# Side-chain replacements in a minibinder against a PrcB family protein

The starting design is an 87-residue minibinder that lays its second strand along a strand of its target and rests its first helix on the adjoining surface. The target is a protease complex subunit PrcB family protein from Carboxylicivirga, possibly a single domain of it. All structures and binding outcomes described here are computational predictions, and none comes from an experiment.

Target sequence: MKIIQKLLVSSFMVISMSTLIINDIEAQSIDFEIIGSGNNGKKYESIEIIENKYDFEKKWKGIKPSPVIDFNKECVIAIYRGQCSSGGHGIRIKKVYEDRGHITIEMVYRNPGVSCRKTWALTNPFILIRLKNKDLNIEFEKTIEIYECNYN

Starting binder sequence: MLRIDILMRQTGGKPTVTIRYRVSKKDDEEYMKAQKVLSEIDKIVEDAVREIARRGDFREVAEELKRKLRRIKDKFDVPISFSAIPD

Modelled complex:
Amino acid sequence: MKIIQKLLVSSFMVISMSTLIINDIEAQSIDFEIIGSGNNGKKYESIEIIENKYDFEKKWKGIKPSPVIDFNKECVIAIYRGQCSSGGHGIRIKKVYEDRGHITIEMVYRNPGVSCRKTWALTNPFILIRLKNKDLNIEFEKTIEIYECNYN
Amino acid sequence: MLRIDILMRQTGGKPTVTIRYRVSKKDDEEYMKAQKVLSEIDKIVEDAVREIARRGDFREVAEELKRKLRRIKDKFDVPISFSAIPD
């Protein structure tokens, strides 16, 4: 009887500890979709979390009808870079993931370098992304890069 | 509460600056402050990345950026951290 009790308690403790270790998960990638982009965004930098259809329809600048978004489960993140001095400025979404109750959006602001031919036009770059997760604790990582152009 | 963490890095001669921050939509005043602060940071960071790419003096540019970030921190009363990792 004592040996059987010791084995059962030992197995339970091992299983419990293994379950806790297995349930301690790392950051997980989140599905997202780029649903719009362009150079006719807001003049000032702004990042907006759109949580309902009414607000989304006001911001939609693409071909109608707008994409169908289930705002009970999803949201739209509008990223407005603000006014840039030339063409060639861009926004790229590098990665979206969830870690410990926060959604992190890794984005890159791409700037043309001195080797690039630039238009003498003001631009207002923007991107709209659809998230399959409705978590309002959002964190941003913005990396600023200069790219060069090779016209060889 | 708005907190901004900034990492300046050079890898293989290529400079980058990464800005981490959190934005809460529930507080419109904090959100508007965050957008204003981030707009000013973006300008000086883009200048710093450009200067490193042109002249290659990472350490001097990093020190100048640190001083400019301290002025923004004081102006807006926002926690800003800065780290620089050379090539």

Binder residues Val17, Ile19, Tyr21 and Val23 form backbone hydrogen bonds with target Ile144, Lys142, Phe140 and Ile138, respectively. On the binder helix, Asp42 and Glu46 form salt bridges with target Lys142 and Arg81, while Val45 and Val49 lie against target Ile144 and Ile146. Each round makes one or more replacements in the parent, the best binder so far, and is judged against it.

## The paired strand and its neighboring helix

In round 1, glutamine in place of Ser24 is expected to leave affinity about the same. Neither side chain holds a steady contact with the target. Binder Lys25 gains a contact with target Glu51, but the parent is retained.

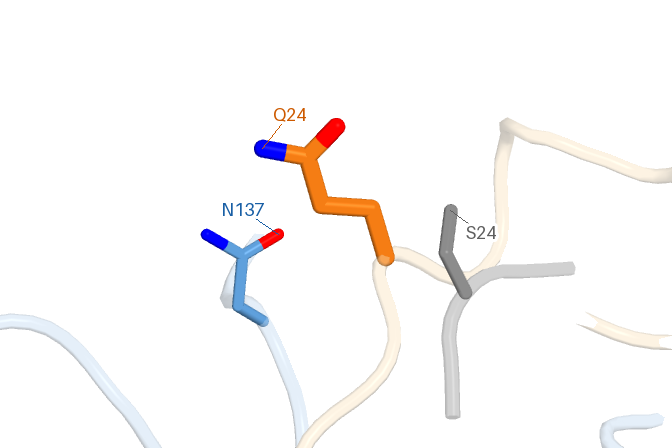
Glutamine in place of Ser24 near target Asn137, with the old side chain in gray, the new one in orange and target residues in blue. Here and below, any dashes link polar atoms that lie close in one sampled model; the description keeps to bonds found in a majority of the models.

Round 2 combines lysine in place of Arg20 with tyrosine in place of Arg50, and is expected to enhance affinity. Lys20 keeps the salt bridge to target Glu139 and loses the one to Glu141, though it lies against both. Arg50 only grazed target Ile146, whereas Tyr50 packs against Ile146 and Asn111 and hydrogen-bonds to the backbone of Pro112. A ring with a polar tip plausibly suits this mixed surface, although the two replacements are not tested separately. Both enter the new parent.

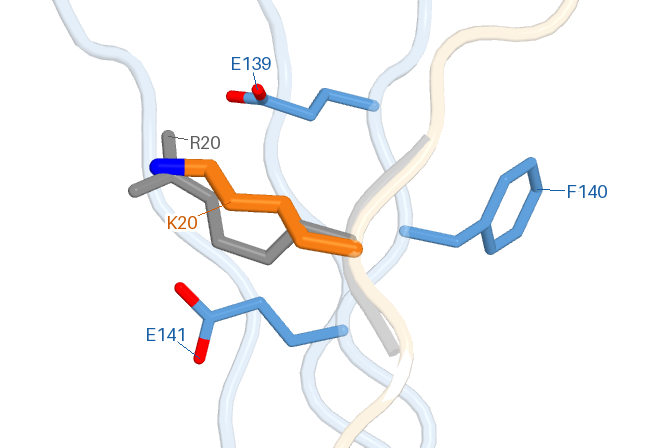
Lysine in place of Arg20, with target Glu139, Phe140 and Glu141.

Round 3 puts phenylalanine in place of Tyr31, glycine in place of Asp42, alanine in place of Glu46 and leucine in place of Tyr50. Together they are expected to reduce affinity. Phe31 meets target Ile47 and Ile49 but cannot hydrogen-bond to the Ile47 backbone. The salt bridges to target Lys142 and Arg81 disappear, and Leu50 keeps only the contact with target Ile146. The combined loss of polar anchors may explain the result, and the set is dropped.

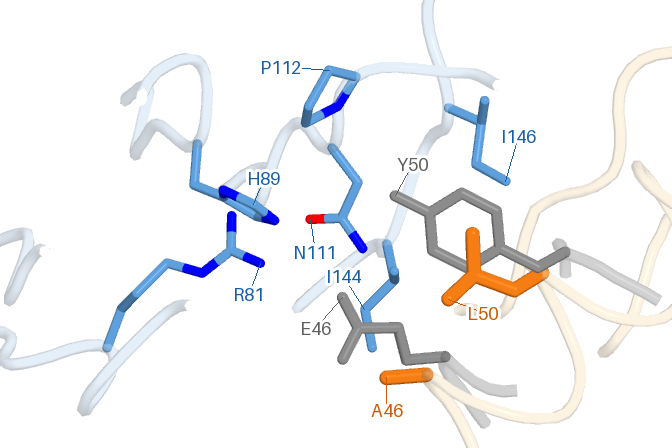
Leucine in place of Tyr50 and alanine in place of Glu46, with target Arg81, Asn111, Pro112, Ile144 and Ile146.

Round 4 introduces aspartate in place of Ile19, tyrosine in place of Lys20, methionine in place of Lys25 and leucine in place of Tyr31, and is expected to reduce affinity sharply. No reliable bound arrangement emerges. In the parent, Ile19 pairs with target Lys142, Lys20 and Lys25 form salt bridges with target Glu139 and Glu51, and Tyr31 bonds to target Ile47. Aspartate is a poor strand former and may unsettle the pairing, but no single cause can be assigned.

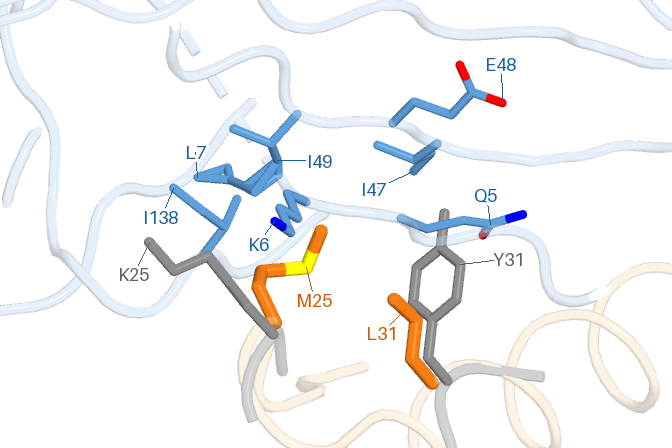
Methionine in place of Lys25 and leucine in place of Tyr31, with target residues including Ile47, Glu48, Ile49 and Ile138.

Leucine in place of Lys20, in round 5, has little expected effect on affinity. It covers target Glu139 and Glu141 without forming a salt bridge, which suggests that the charge is dispensable here. The parent keeps lysine.

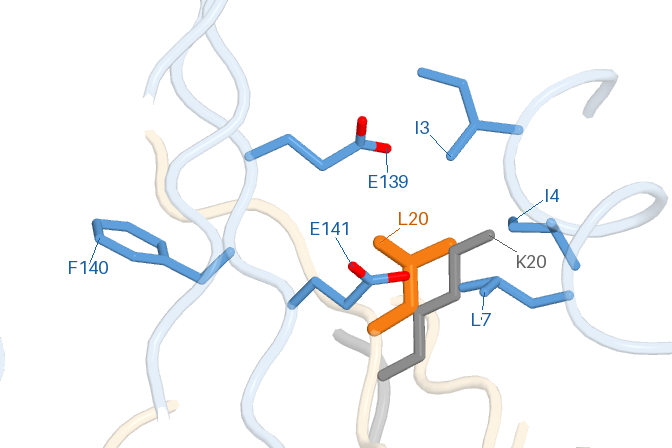
Leucine in place of Lys20, with target residues including Glu139, Phe140 and Glu141.

## The helix over target Ile144 and Ile146

In round 6, glycine in place of Ala53 is expected to reduce affinity. Alanine's light contact with target Ile146 vanishes, and binder Glu46 and Tyr50 both lose hold of target Asn111, despite new contacts with Ile144 and Val114. Glycine may loosen the helix that positions them, and it is not kept.

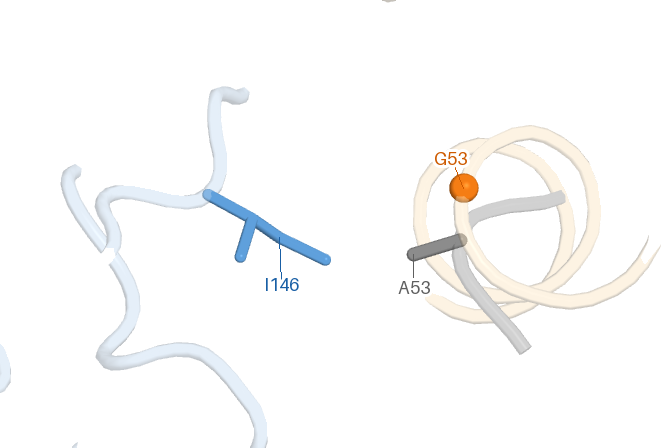
Glycine in place of Ala53, with target Ile146.

Alanine in place of Val45, the only replacement in round 7, is expected to enhance affinity greatly. Valine packed against target Ile144, which alanine merely brushes. Meanwhile binder Asp42 gains packing against target Lys142, and binder Val49 against target Glu145, although binder Glu46 loses its hydrogen bond to target Asn111. A smaller side chain that favors helices may let this helix seat more comfortably, but the contacts do not fully explain so large a gain. This design becomes the parent.

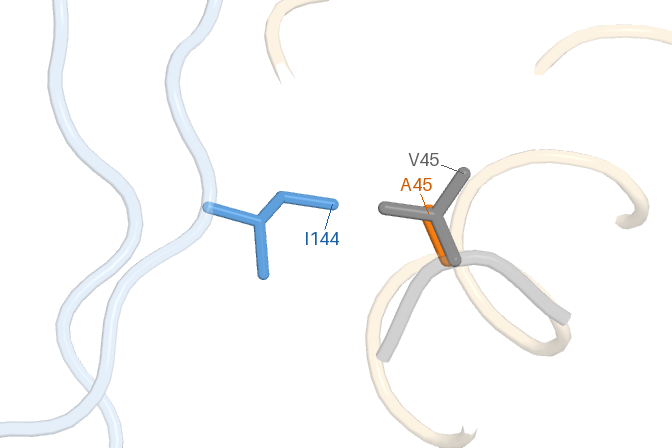
Alanine in place of Val45, with target Ile144.

## Strand side chains and polar helix contacts

Round 8 tests glycine in place of Lys14, aspartate in place of Pro15, valine in place of Thr18 and alanine in place of Leu38. Predicted affinity is essentially unchanged. Gly14 gives up a salt bridge to target Glu145, and Val18 packs against target Glu141 and Thr143 without threonine's hydrogen bond. Binder positions 15 and 38 remain marginal contacts. Both lost polar bonds appear expendable in this combination, and the parent stands.

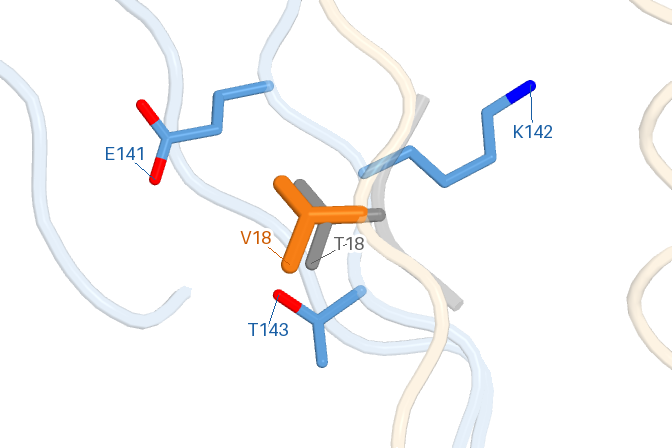
Valine in place of Thr18, with target Glu141, Lys142 and Thr143.

A large reduction in affinity is expected in round 9, from valine in place of Pro15 and valine in place of Lys20. Val15 grazes target Ile144 and Glu145 as proline did, Val20 lies against target Glu139 and Glu141, and binder Val49 loses its contact with Glu145. These modest shifts do not account for the result, and neither replacement is kept.

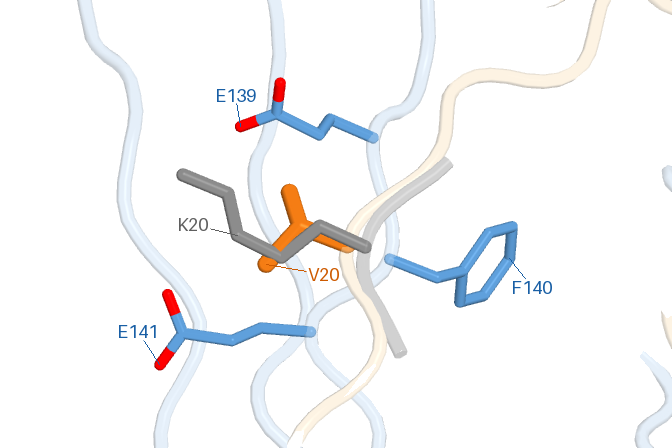
Valine in place of Lys20, with target Glu139, Phe140 and Glu141.

Round 10 places glutamine in place of Thr16, glutamate in place of Gln35, lysine in place of Leu38 and phenylalanine in place of Glu46. This set is expected to reduce affinity substantially. Gln16 adds a hydrogen bond to target Glu145, but Glu35 loses the bond to the target Ile47 backbone, and Lys38 makes no steady contact. Phe46 meets target Asn111 and Ile144 at the cost of the Arg81 salt bridge. The binder shifts, and its Tyr21 no longer packs against target Phe140. The lost helix anchors may be responsible, and the parent is retained.

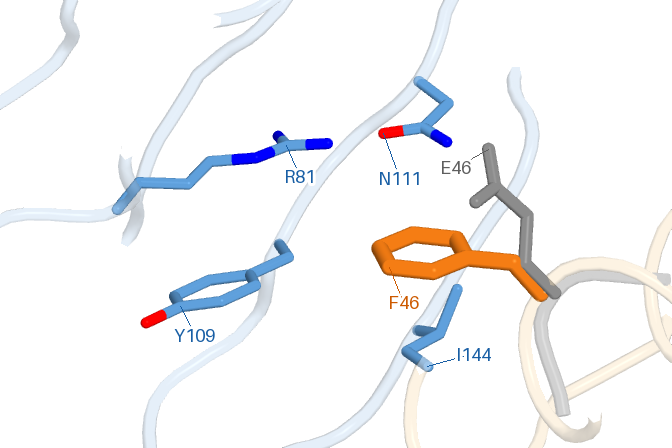
Phenylalanine in place of Glu46, with the old binder laid onto the new pose and target Arg81, Tyr109, Asn111 and Ile144 drawn.

Round 11 returns to glutamine in place of Ser24, now in the Ala45 parent, and no appreciable change in affinity is expected. Glutamine only skims target Asn137, so this position seems to contribute little. Serine stays.

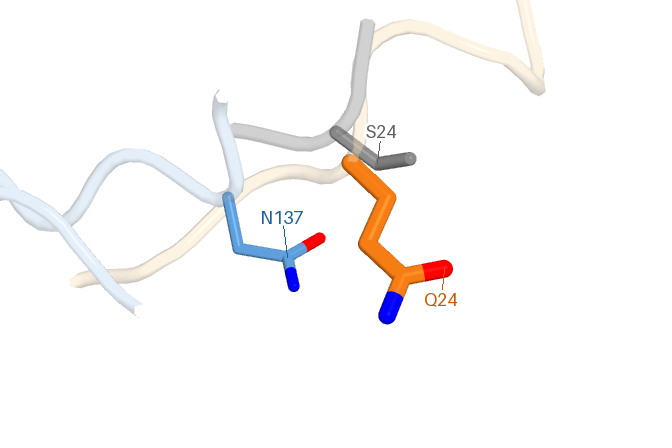
Glutamine in place of Ser24, with target Asn137.

In round 12, glycine in place of Ser24, phenylalanine in place of Tyr31, alanine in place of Asp42 and serine in place of Ala45 leave expected affinity about level. Gly24 grazes target Ile49, Phe31 loses the hydrogen bond to target Ile47, and Ser45 touches target Ile144 as lightly as alanine did. Ala42 forfeits the salt bridge to target Lys142 but also removes a negative charge from beside target Glu45, so those effects may cancel. The parent is unchanged.

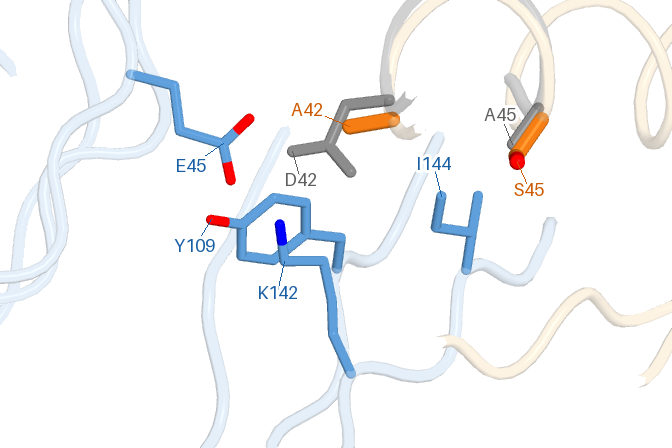
Alanine in place of Asp42 and serine in place of Ala45, with target Glu45, Tyr109, Lys142 and Ile144.

Round 13 brings tyrosine in place of Lys14, tyrosine in place of Val17, tryptophan in place of Thr18 and tryptophan in place of Ala45, and is expected to reduce affinity severely. The binder cannot be placed with confidence. In the parent these positions line the target from Glu141 to Glu145, with Val17 and Ala45 both next to Ile144. The large rings probably crowd this region, and all are discarded.

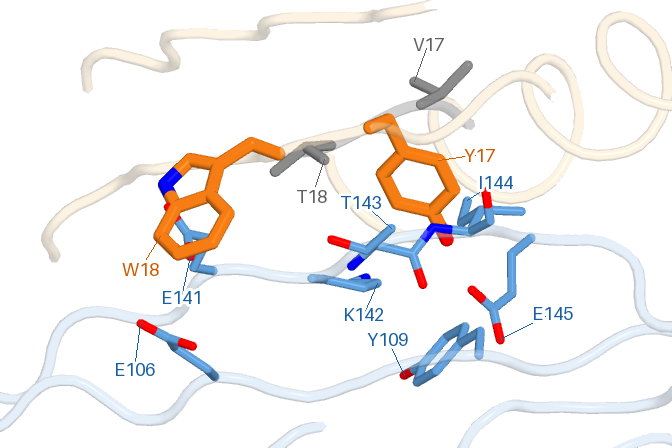
Tryptophan in place of Thr18 and tyrosine in place of Val17, laid onto the earlier design's pose, with target residues including Glu141 through Glu145.

## The strand pair and the surface around target Ile47

Glutamine in place of Ser24 with serine in place of Gln35, in round 14, is expected to make little difference to affinity. Gln24 has no lasting target contact. Gln35 lay against target Ser46 and bonded to the Ile47 backbone, while the shorter Ser35 bonds to the backbone of target Glu45. One backbone partner apparently substitutes for another, and the parent is kept.

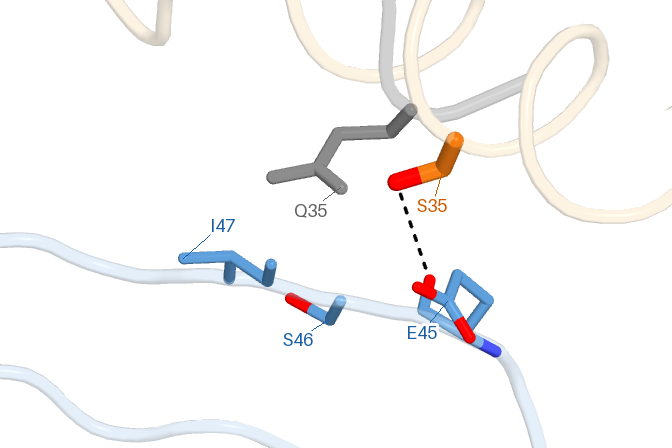
Serine in place of Gln35, with target Glu45, Ser46 and Ile47.

Round 15 pairs tryptophan in place of Val17 with tyrosine in place of Arg22, for a steep expected reduction in affinity. No dependable complex is predicted. In the parent, Val17 pairs with target Ile144 and Arg22 rests on target Glu139. As in round 13, a large ring at binder position 17 may obstruct strand pairing, though neither round isolates it. The pair is dropped.

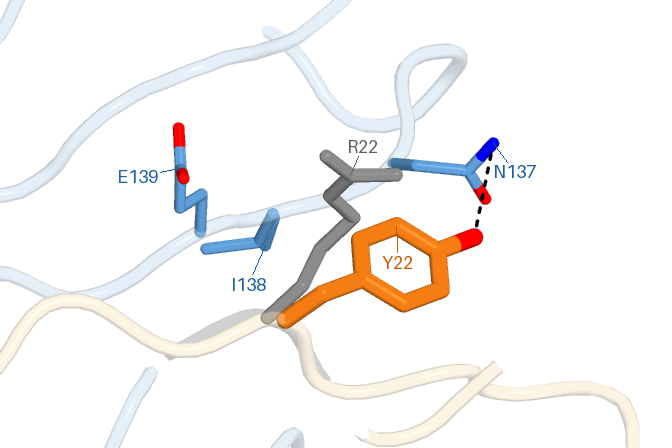
Tyrosine in place of Arg22, with target Asn137, Ile138 and Glu139.

Round 16 combines isoleucine in place of Thr18, phenylalanine in place of Tyr21, asparagine in place of Asp42 and aspartate in place of Glu46, and is expected to enhance affinity. Ile18 packs against target Glu141 and Thr143, giving up the hydrogen bond to the latter. Phe21 preserves the pairing and packing with target Phe140 and adds contact with Ile47.

On the helix, neutral Asn42 lies against target Glu45 and Tyr109 and hydrogen-bonds to Lys142 and the Arg81 backbone. Asp46 keeps the salt bridge to target Arg81 and bonds to Asn111. Relief of charge repulsion and added nonpolar packing may outweigh the loss of binder Lys14's salt bridge to target Glu145. No single replacement can be credited, and all four pass into the parent.

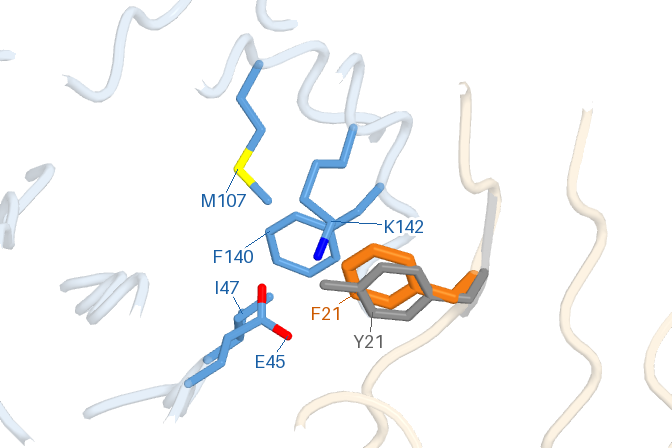
Phenylalanine in place of Tyr21, with target Glu45, Ile47, Met107, Phe140 and Lys142.

In round 17, valine in place of Ile19, proline in place of Lys20, glycine in place of Val23 and tyrosine in place of Ser39 are expected to reduce affinity markedly. The prediction yields no trustworthy placement. In the parent, Ile19 and Lys20 meet target Lys142 and Glu141, Val23 packs against target Ile47, Ile49 and Phe140, and Ser39 skims target Tyr44 and Glu45. Proline probably distorts the strand while glycine strips away nonpolar packing, and the set is not kept.

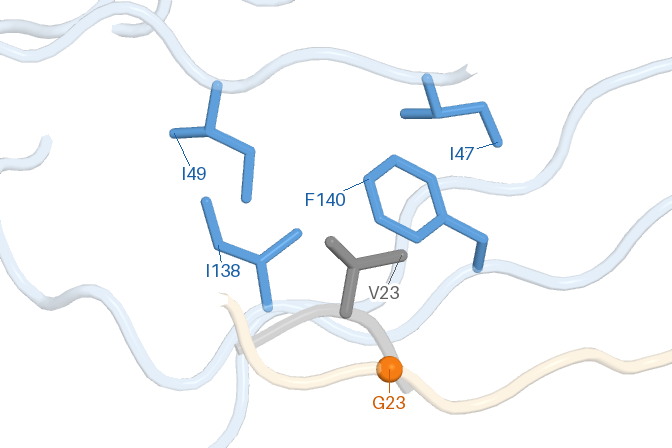
Glycine in place of Val23, with target Ile47, Ile49, Ile138 and Phe140.

## What the target favors in a binder

The best design comes from round 16 and carries Ile18, Lys20, Phe21, Asn42, Ala45, Asp46 and Tyr50. Its interface is confidently modelled, and its predicted affinity is far above that of the starting design.

Final binder sequence: MLRIDILMRQTGGKPTVIIKFRVSKKDDEEYMKAQKVLSEINKIADDAVYEIARRGDFREVAEELKRKLRRIKDKFDVPISFSAIPD

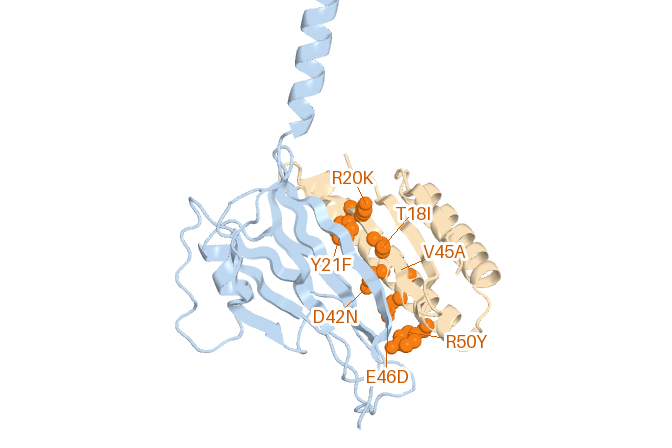
The whole final complex, with the target in pale blue, the binder in pale orange and side chains that differ from the start as orange spheres.

The predictions favor an intact strand that pairs through binder positions 17, 19, 21 and 23 with target residues 138 to 144. Nonpolar side chains suit these positions, with Phe21 and Val23 covering target Ile47 and Phe140. Binder position 20 accepts lysine or leucine, and position 24 is permissive.

On the binder helix, the clearest preference is for a small residue at position 45, facing target Ile144. The best design surrounds it with a neutral hydrogen-bonding residue at 42, an acidic residue at 46 for target Arg81, and tyrosine at 50 for target Asn111, Pro112 and Ile146, although each of these entered alongside other replacements.

The predictions argue against glycine at binder position 53 and against extra bulk at 45. On the evidence of combined replacements, they also disfavor large rings at 17, loss of the acid at 46, and aspartate, proline or glycine in the core of the paired strand.